# Editing a minibinder against a PadR family regulator

Let's begin with our starting design, a 78-residue minibinder modelled against a PadR family transcriptional regulator from Photobacterium.

The target: MIIKSELQRTILLFLTEKDMTGYEMMKSLMSSRVWSSRHQQIYRELNALKAAGHVHFNLVAQEGKPDKKVYSLSDIGRCAVSMFSKQTDVKEIAYHSESTVMLKAGNPRYFLALKDKLTVDIEALELELPKIEDEIEYAIAYRQLSLMKAEYQYADAALVTIESINYQQQQQLSEVA

The starting design: DDDDDFDFEGMSEDERFAYVARKFAKKKGYDEDIPELLKNGMKKLEAGELSEDEINTLENAMDEFVEYLEENGLEFDF

Folding the sequences together gives this model.
């Protein structure tokens, strides 16, 4: 009954709302900020959940078309959702990113590019945010906006840090020469 | 079956995808337009750029195509 994968838990949550084909699941995850994955991985996780007995599918006949597989929660799957929906164990937060590697490398051009990207992404999300009517979707989007703004502030601080180190090294070399 | 073997020599990732999608289309009886629909269809759907016929085709073909890729040990980012 323990569902270890965030993607698997997300798939099960979507299936509490309605039964879905693999295509419909792909479409739901593409339009959602809850979790994202590639098409083939979503399909693999559906199959893994089926093999573990958390979901099953029915073949639904279509006029002039191949039968489609419509996935639904089993009783075991519904129990698993109930259990993880009450979970309070907070996982260790991972703070690593490519940007921390680039700061270690002393790469200021990376942070200039990062700021340019974040400027575009922040502006786009600020325009989208007031259009989101669902409260949970809004809260998730707001979290994303907050993280992007914090990363922008970090990029500024990283540039100052790199510039300070380069200045000190330049001063030391001038004094030795 | 010559359609079951893949020869990717000299192909870019996009060329490999189109090649595989064409073999899938031929094997399953889909039109020659299906490789483009499989590659870009989900993005176009989100943008509202697909006709109702294209949406129905994408819905039917996508699950089959992903299964085809898994059966053949192939992986693409699309």

The binder's third helix lies across target Tyr23, Met26, Gln40 and Tyr43. From its second helix, Met42 reaches the patch around target Met26, while its tail runs past target Arg38, His39 and Gln40. All the structures and binding effects we discuss are computed rather than measured, so they may be mistaken.

## 1. p.Asn60Asp

We start in the binder's third helix, where Asn60 rests against target Lys65. The edit p.Asn60Asp is predicted to be advantageous and gives us a new running best.

Aspartate keeps the contact and adds a salt bridge to that lysine. The charge pairing may contribute, though this doesn't show that the position needs it.

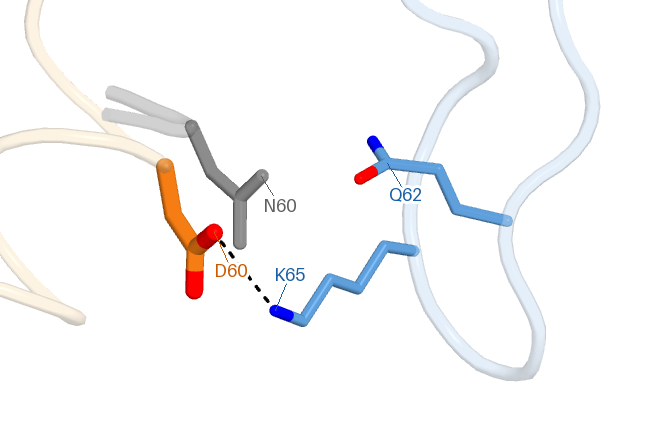
Here is p.Asn60Asp near target Gln62 and Lys65, with the old side chain gray, the new one orange and target residues blue. Throughout, dashed lines are the polar contacts of just the one model drawn; a bond that most other predictions lack is treated as absent in the text.

## 2. p.Leu69Gln and p.Phe76Gln

Both binder residues meet target Gln40: helical Leu69 leans on it, and Phe76, in the tail, makes a backbone hydrogen bond. Changing both to glutamine is predicted to be severely damaging, so we keep the running best.

The variant finds no reliable placement. Losing hydrophobic side chains may loosen this end of the binder, but we can't separate the edits.

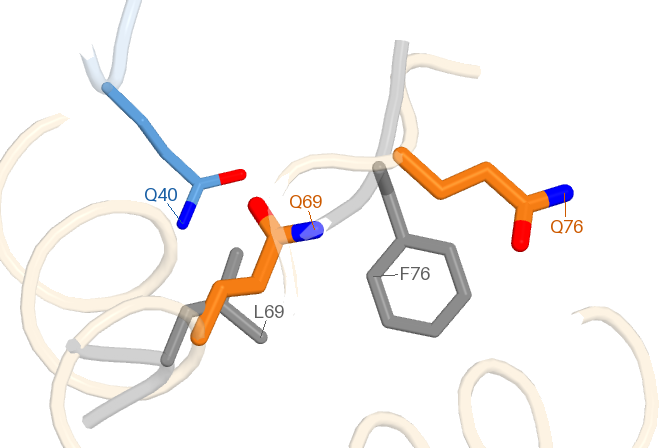
The p.Leu69Gln and p.Phe76Gln variant is overlaid on the earlier pose, by target Gln40.

## 3. p.Met62Leu and p.Val66Glu

Midway along the third helix, binder Met62 touches target Tyr23 and Met26, and Val66 touches target Gln40 and Tyr43. Together, these edits are predicted to destabilize the complex greatly, and we drop them.

The modelled position becomes too uncertain to read contacts from. Burying glutamate's charge could be costly, as could leucine's branched shape.

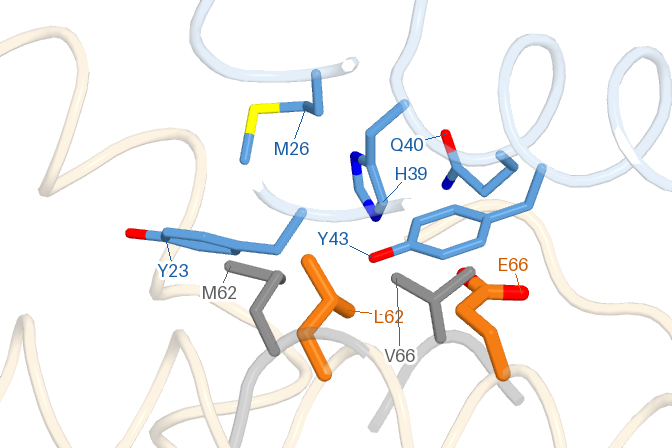
We see p.Met62Leu and p.Val66Glu among target Tyr23, Met26, His39, Gln40 and Tyr43.

## 4. p.Val66Met and p.Glu75Asp

Binder Val66 sits against target Gln40 and Tyr43, while Glu75, in the tail, pairs with target Arg44. This combination is predicted to stabilize the complex, and both edits go forward.

Met66 extends its reach to target His39, and Asp75 bridges to target Arg38 as well as Arg44. Elsewhere, binder Glu70 and Phe78 lose their hydrogen bonds to target Gln40 and His39, respectively. Fuller packing or better charge pairing could explain the gain; neither is isolated.

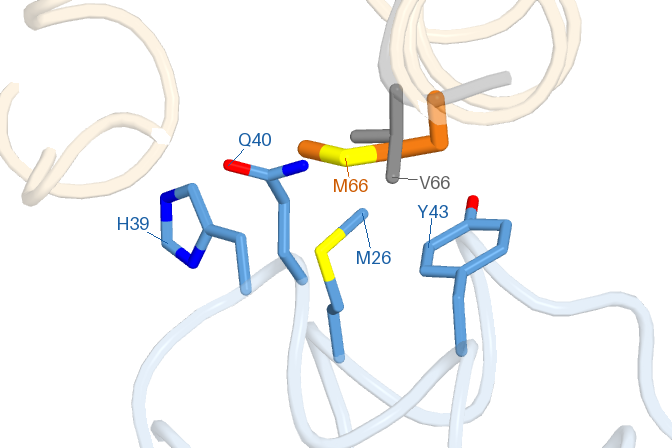
This is p.Val66Met beside target Met26, His39, Gln40 and Tyr43.

## 5. p.Glu70Tyr

Late in the third helix, binder Glu70 forms a salt bridge with target Arg44. A tyrosine here is predicted to be tolerated, with no real gain, so the running best stands.

The ring only grazes target Asn47, and binder Phe78 regains its backbone bond to target His39. The lost bridge seems dispensable, perhaps because binder Asp75 also serves that arginine.

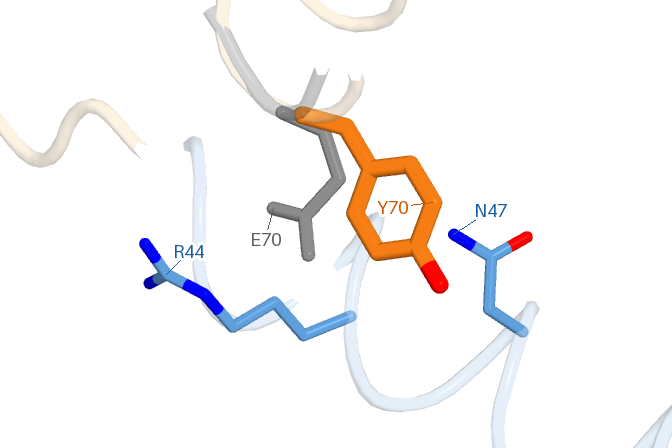
The edit p.Glu70Tyr appears with target Arg44 and Asn47.

## 6. p.Glu59Leu and p.Leu69Ile

Binder Glu59 lies against target Tyr23, near the like charge of target Glu24, and makes a backbone hydrogen bond with target Lys68. Farther along the helix, Leu69 contacts target Gln40. The pair of edits is predicted to be highly damaging and is left behind.

No dependable pose emerges. Removing a possible repulsion evidently isn't enough, and isoleucine may suit the helix less well, but either edit could be responsible.

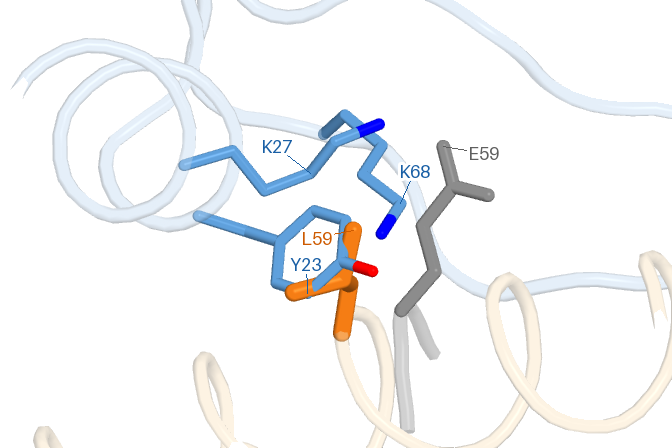
With the variant superposed on the earlier pose, p.Glu59Leu appears near target Tyr23, Lys27 and Lys68.

## 7. p.Glu67Pro

Now take binder Glu67, which reaches from the third helix to pair with Lys69 on a target strand. Proline is predicted to destabilize the complex sharply; glutamate stays.

Pro67 touches target Tyr43, but the salt bridge disappears, as does binder Asp63's hold on that tyrosine. Lacking a backbone amide hydrogen, proline probably also disturbs the helix.

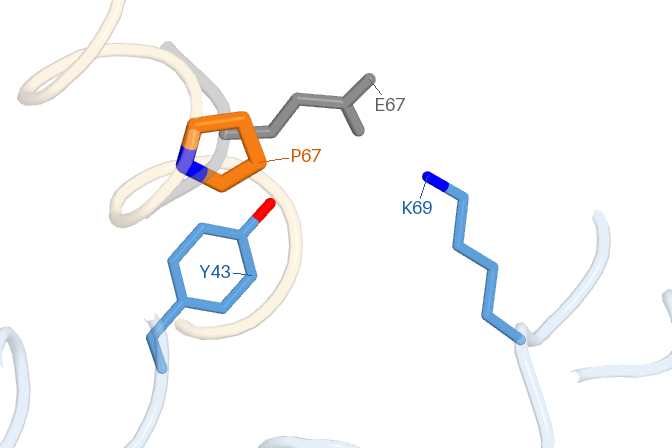
Target Tyr43 and Lys69 accompany p.Glu67Pro.

## 8. p.Asp60Ser

We return to binder Asp60 and its salt bridge with target Lys65. The edit p.Asp60Ser is predicted to be neutral, so we retain aspartate.

Serine just brushes the lysine, while binder Phe78 trades its contact with target Gln40 for a backbone bond to target His39. In this background, the bridge appears optional.

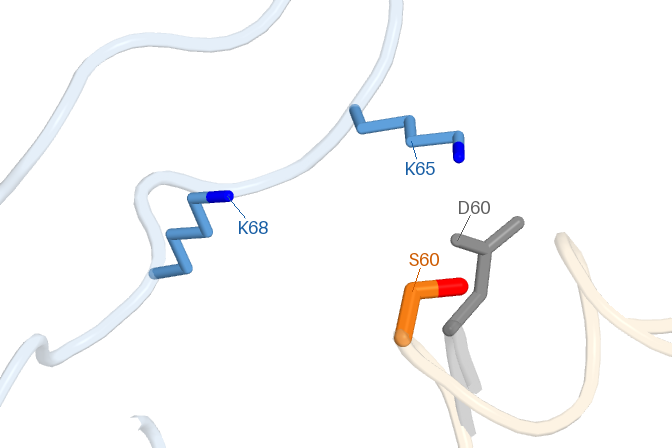
Here p.Asp60Ser is shown with target Lys65 and Lys68.

## 9. p.Asp60Gln

What about glutamine in place of that same Asp60, the binder's partner for target Lys65? It is predicted to be tolerated, leaving the running best unchanged.

Gln60 makes only glancing contact with target Lys65 and Pro66. Since a neutral amide does about as well as aspartate here, charge alone may not explain our first trial.

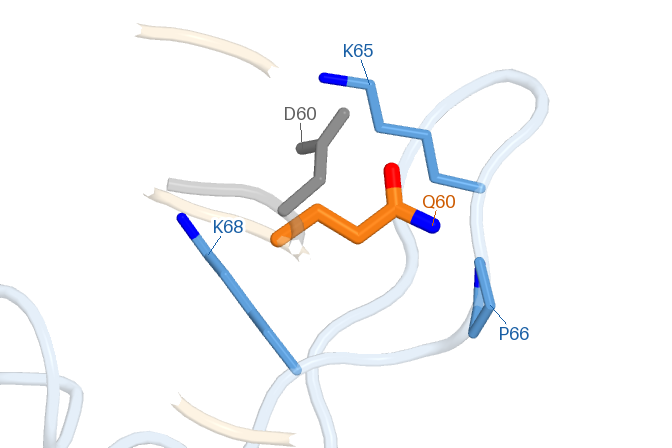
The view shows p.Asp60Gln with target Lys65, Pro66 and Lys68.

## 10. p.Asp60Trp

Next, bulky tryptophan replaces binder Asp60, which pairs with target Lys65. The exchange is predicted to leave stability about the same, and we don't adopt it.

The ring settles against target Gln62 and Lys65 without a salt bridge. Accepting such different side chains suggests a roomy position at the interface's edge.

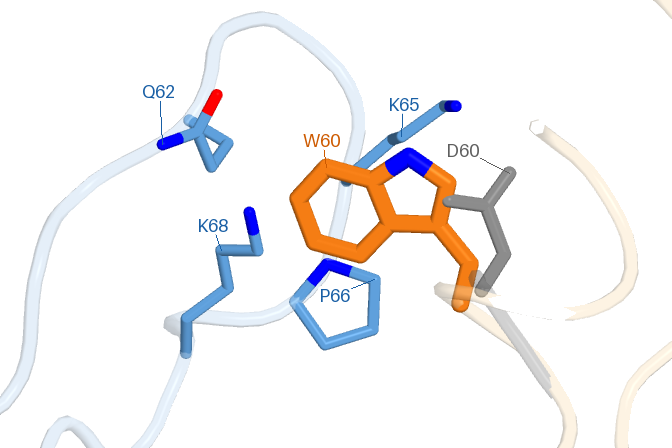
We see p.Asp60Trp near target Gln62, Lys65, Pro66 and Lys68.

## 11. p.Asn56Glu

One helical turn earlier, binder Asn56 has no consistent contact with the target. Glutamate at this position is predicted to be advantageous and joins the running best.

Glu56 forms a salt bridge with target Lys65, alongside binder Asp60. Binder Phe78 also leaves target Gln40 and bonds to target His39, but that shift accompanied neutral edits too, so the new charge pairing is the likelier reason.

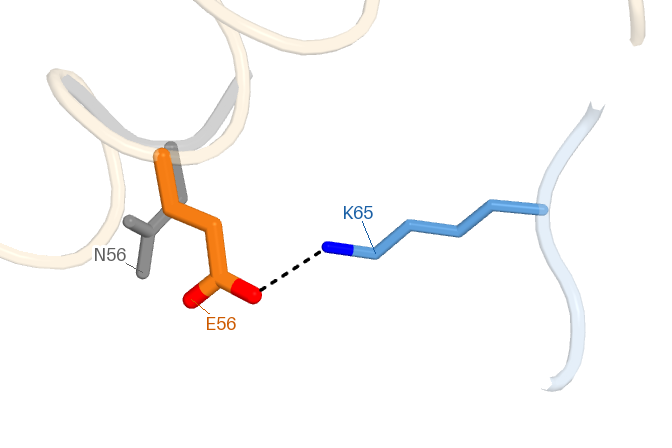
This is p.Asn56Glu with target Lys65.

## 12. p.Met42Arg

Over on the second helix, binder Met42 nestles among target Tyr23, Met26, Lys27, Met30 and His39. The edit p.Met42Arg is predicted to be very damaging and isn't carried forward.

Of those partners, arginine retains only Met30, and binder Leu45 and Glu46 lose their target contacts. This largely nonpolar hollow, bordered by a lysine, probably suits neither arginine's shape nor its charge.

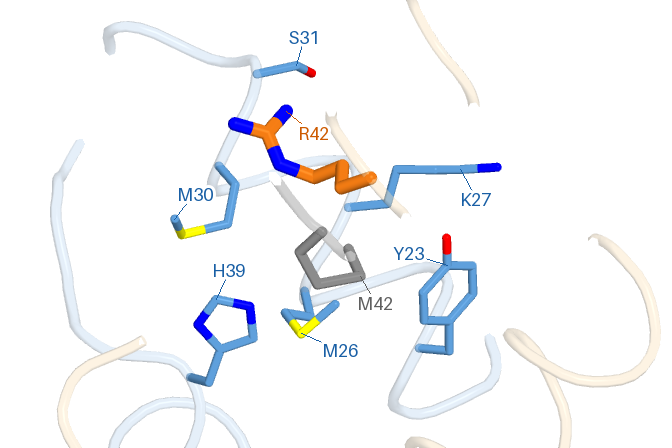
Around p.Met42Arg are target Tyr23, Met26, Lys27, Met30, Ser31 and His39.

## 13. p.Glu59Ala and p.Phe78Lys

Binder Glu59 rests on target Tyr23 near Glu24, and the terminal Phe78 bonds through its backbone to target His39. These edits are predicted to destabilize the complex substantially, and we keep neither.

The binder adopts another pose. Ala59 still touches target Tyr23 and makes a backbone bond with target Tyr43, while the backbone of Lys78 bonds to target Gln40. With the whole arrangement shifted, these contacts can't tell us which edit matters.

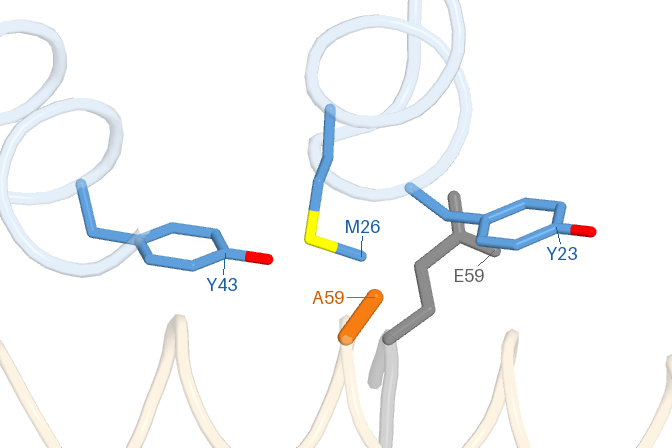
The old binder is overlaid on the new pose, showing p.Glu59Ala with target Tyr23, Met26 and Tyr43.

## 14. p.Asp63Ile

In the third helix, binder Asp63 fits between target Tyr23 and Tyr43, hydrogen-bonding to the former's backbone and to the latter. Isoleucine is predicted to be strongly damaging, so the running best remains.

Ile63 touches target Gly22 and both tyrosines, but makes neither hydrogen bond. New contacts elsewhere don't compensate, suggesting that this spot needs a polar partner.

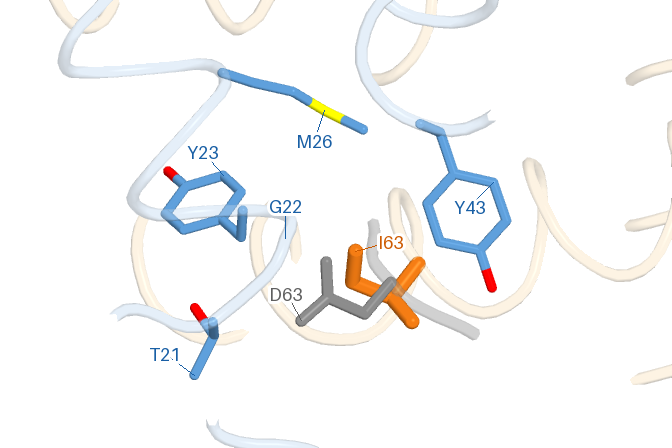
Here p.Asp63Ile lies among target Thr21, Gly22, Tyr23, Met26 and Tyr43.

## 15. p.Met42Trp

Consider again binder Met42, in the hollow lined by target Tyr23, Met26, Lys27, Met30 and His39. For tryptophan, the prediction is a greatly destabilized complex, and methionine stays.

The ring touches target Lys27, Met30 and His39 but misses Tyr23 and Met26, and binder Leu45 and Glu46 lose contact. Hydrophobicity alone seems insufficient; a slim, flexible chain probably fits best.

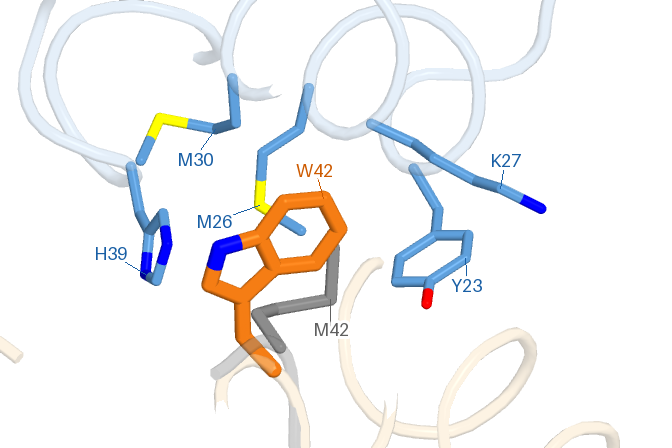
The edit p.Met42Trp is drawn with target Tyr23, Met26, Lys27, Met30 and His39.

## What this target wants

Our overall best comes from trial 11 and carries p.Asn56Glu, p.Asn60Asp, p.Val66Met and p.Glu75Asp. It is predicted to form a far more stable complex than the starting design, and its interface is modelled with confidence.

Its sequence: DDDDDFDFEGMSEDERFAYVARKFAKKKGYDEDIPELLKNGMKKLEAGELSEDEIETLEDAMDEFMEYLEENGLDFDF

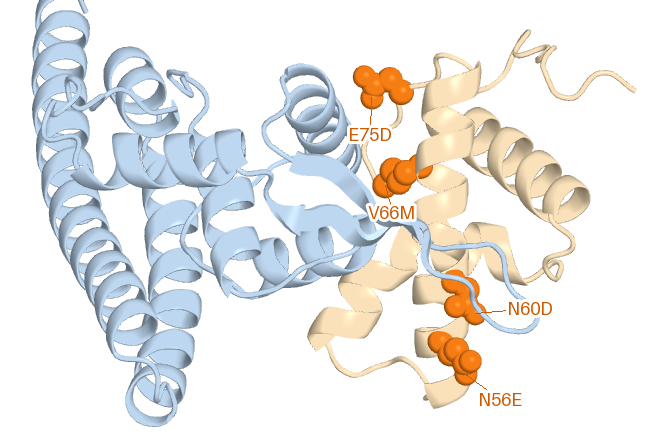
The whole final complex shows the target in pale blue, the binder in pale orange and the changed side chains as orange spheres.

At the binder's centre, the predictions favor flexible, hydrophobic Met42 against target Tyr23 and Met26, and Asp63 hydrogen-bonding to target Tyr23 and Tyr43. Binder Met62 and Met66 fill out the packing, though each was edited only alongside another position. The same caution applies to retaining Glu59, Leu69, Phe76 and Phe78.

Around that centre, they favor acidic binder side chains facing the target's basic ones: Glu56 toward Lys65, Glu67 toward Lys69 and, less certainly, Asp75 toward Arg38 and Arg44. Binder position 60 looks flexible, and position 70 accepts tyrosine. On these predictions, avoid a positive charge or bulky ring at binder position 42, a nonpolar replacement for Asp63, and proline within the main contact helix.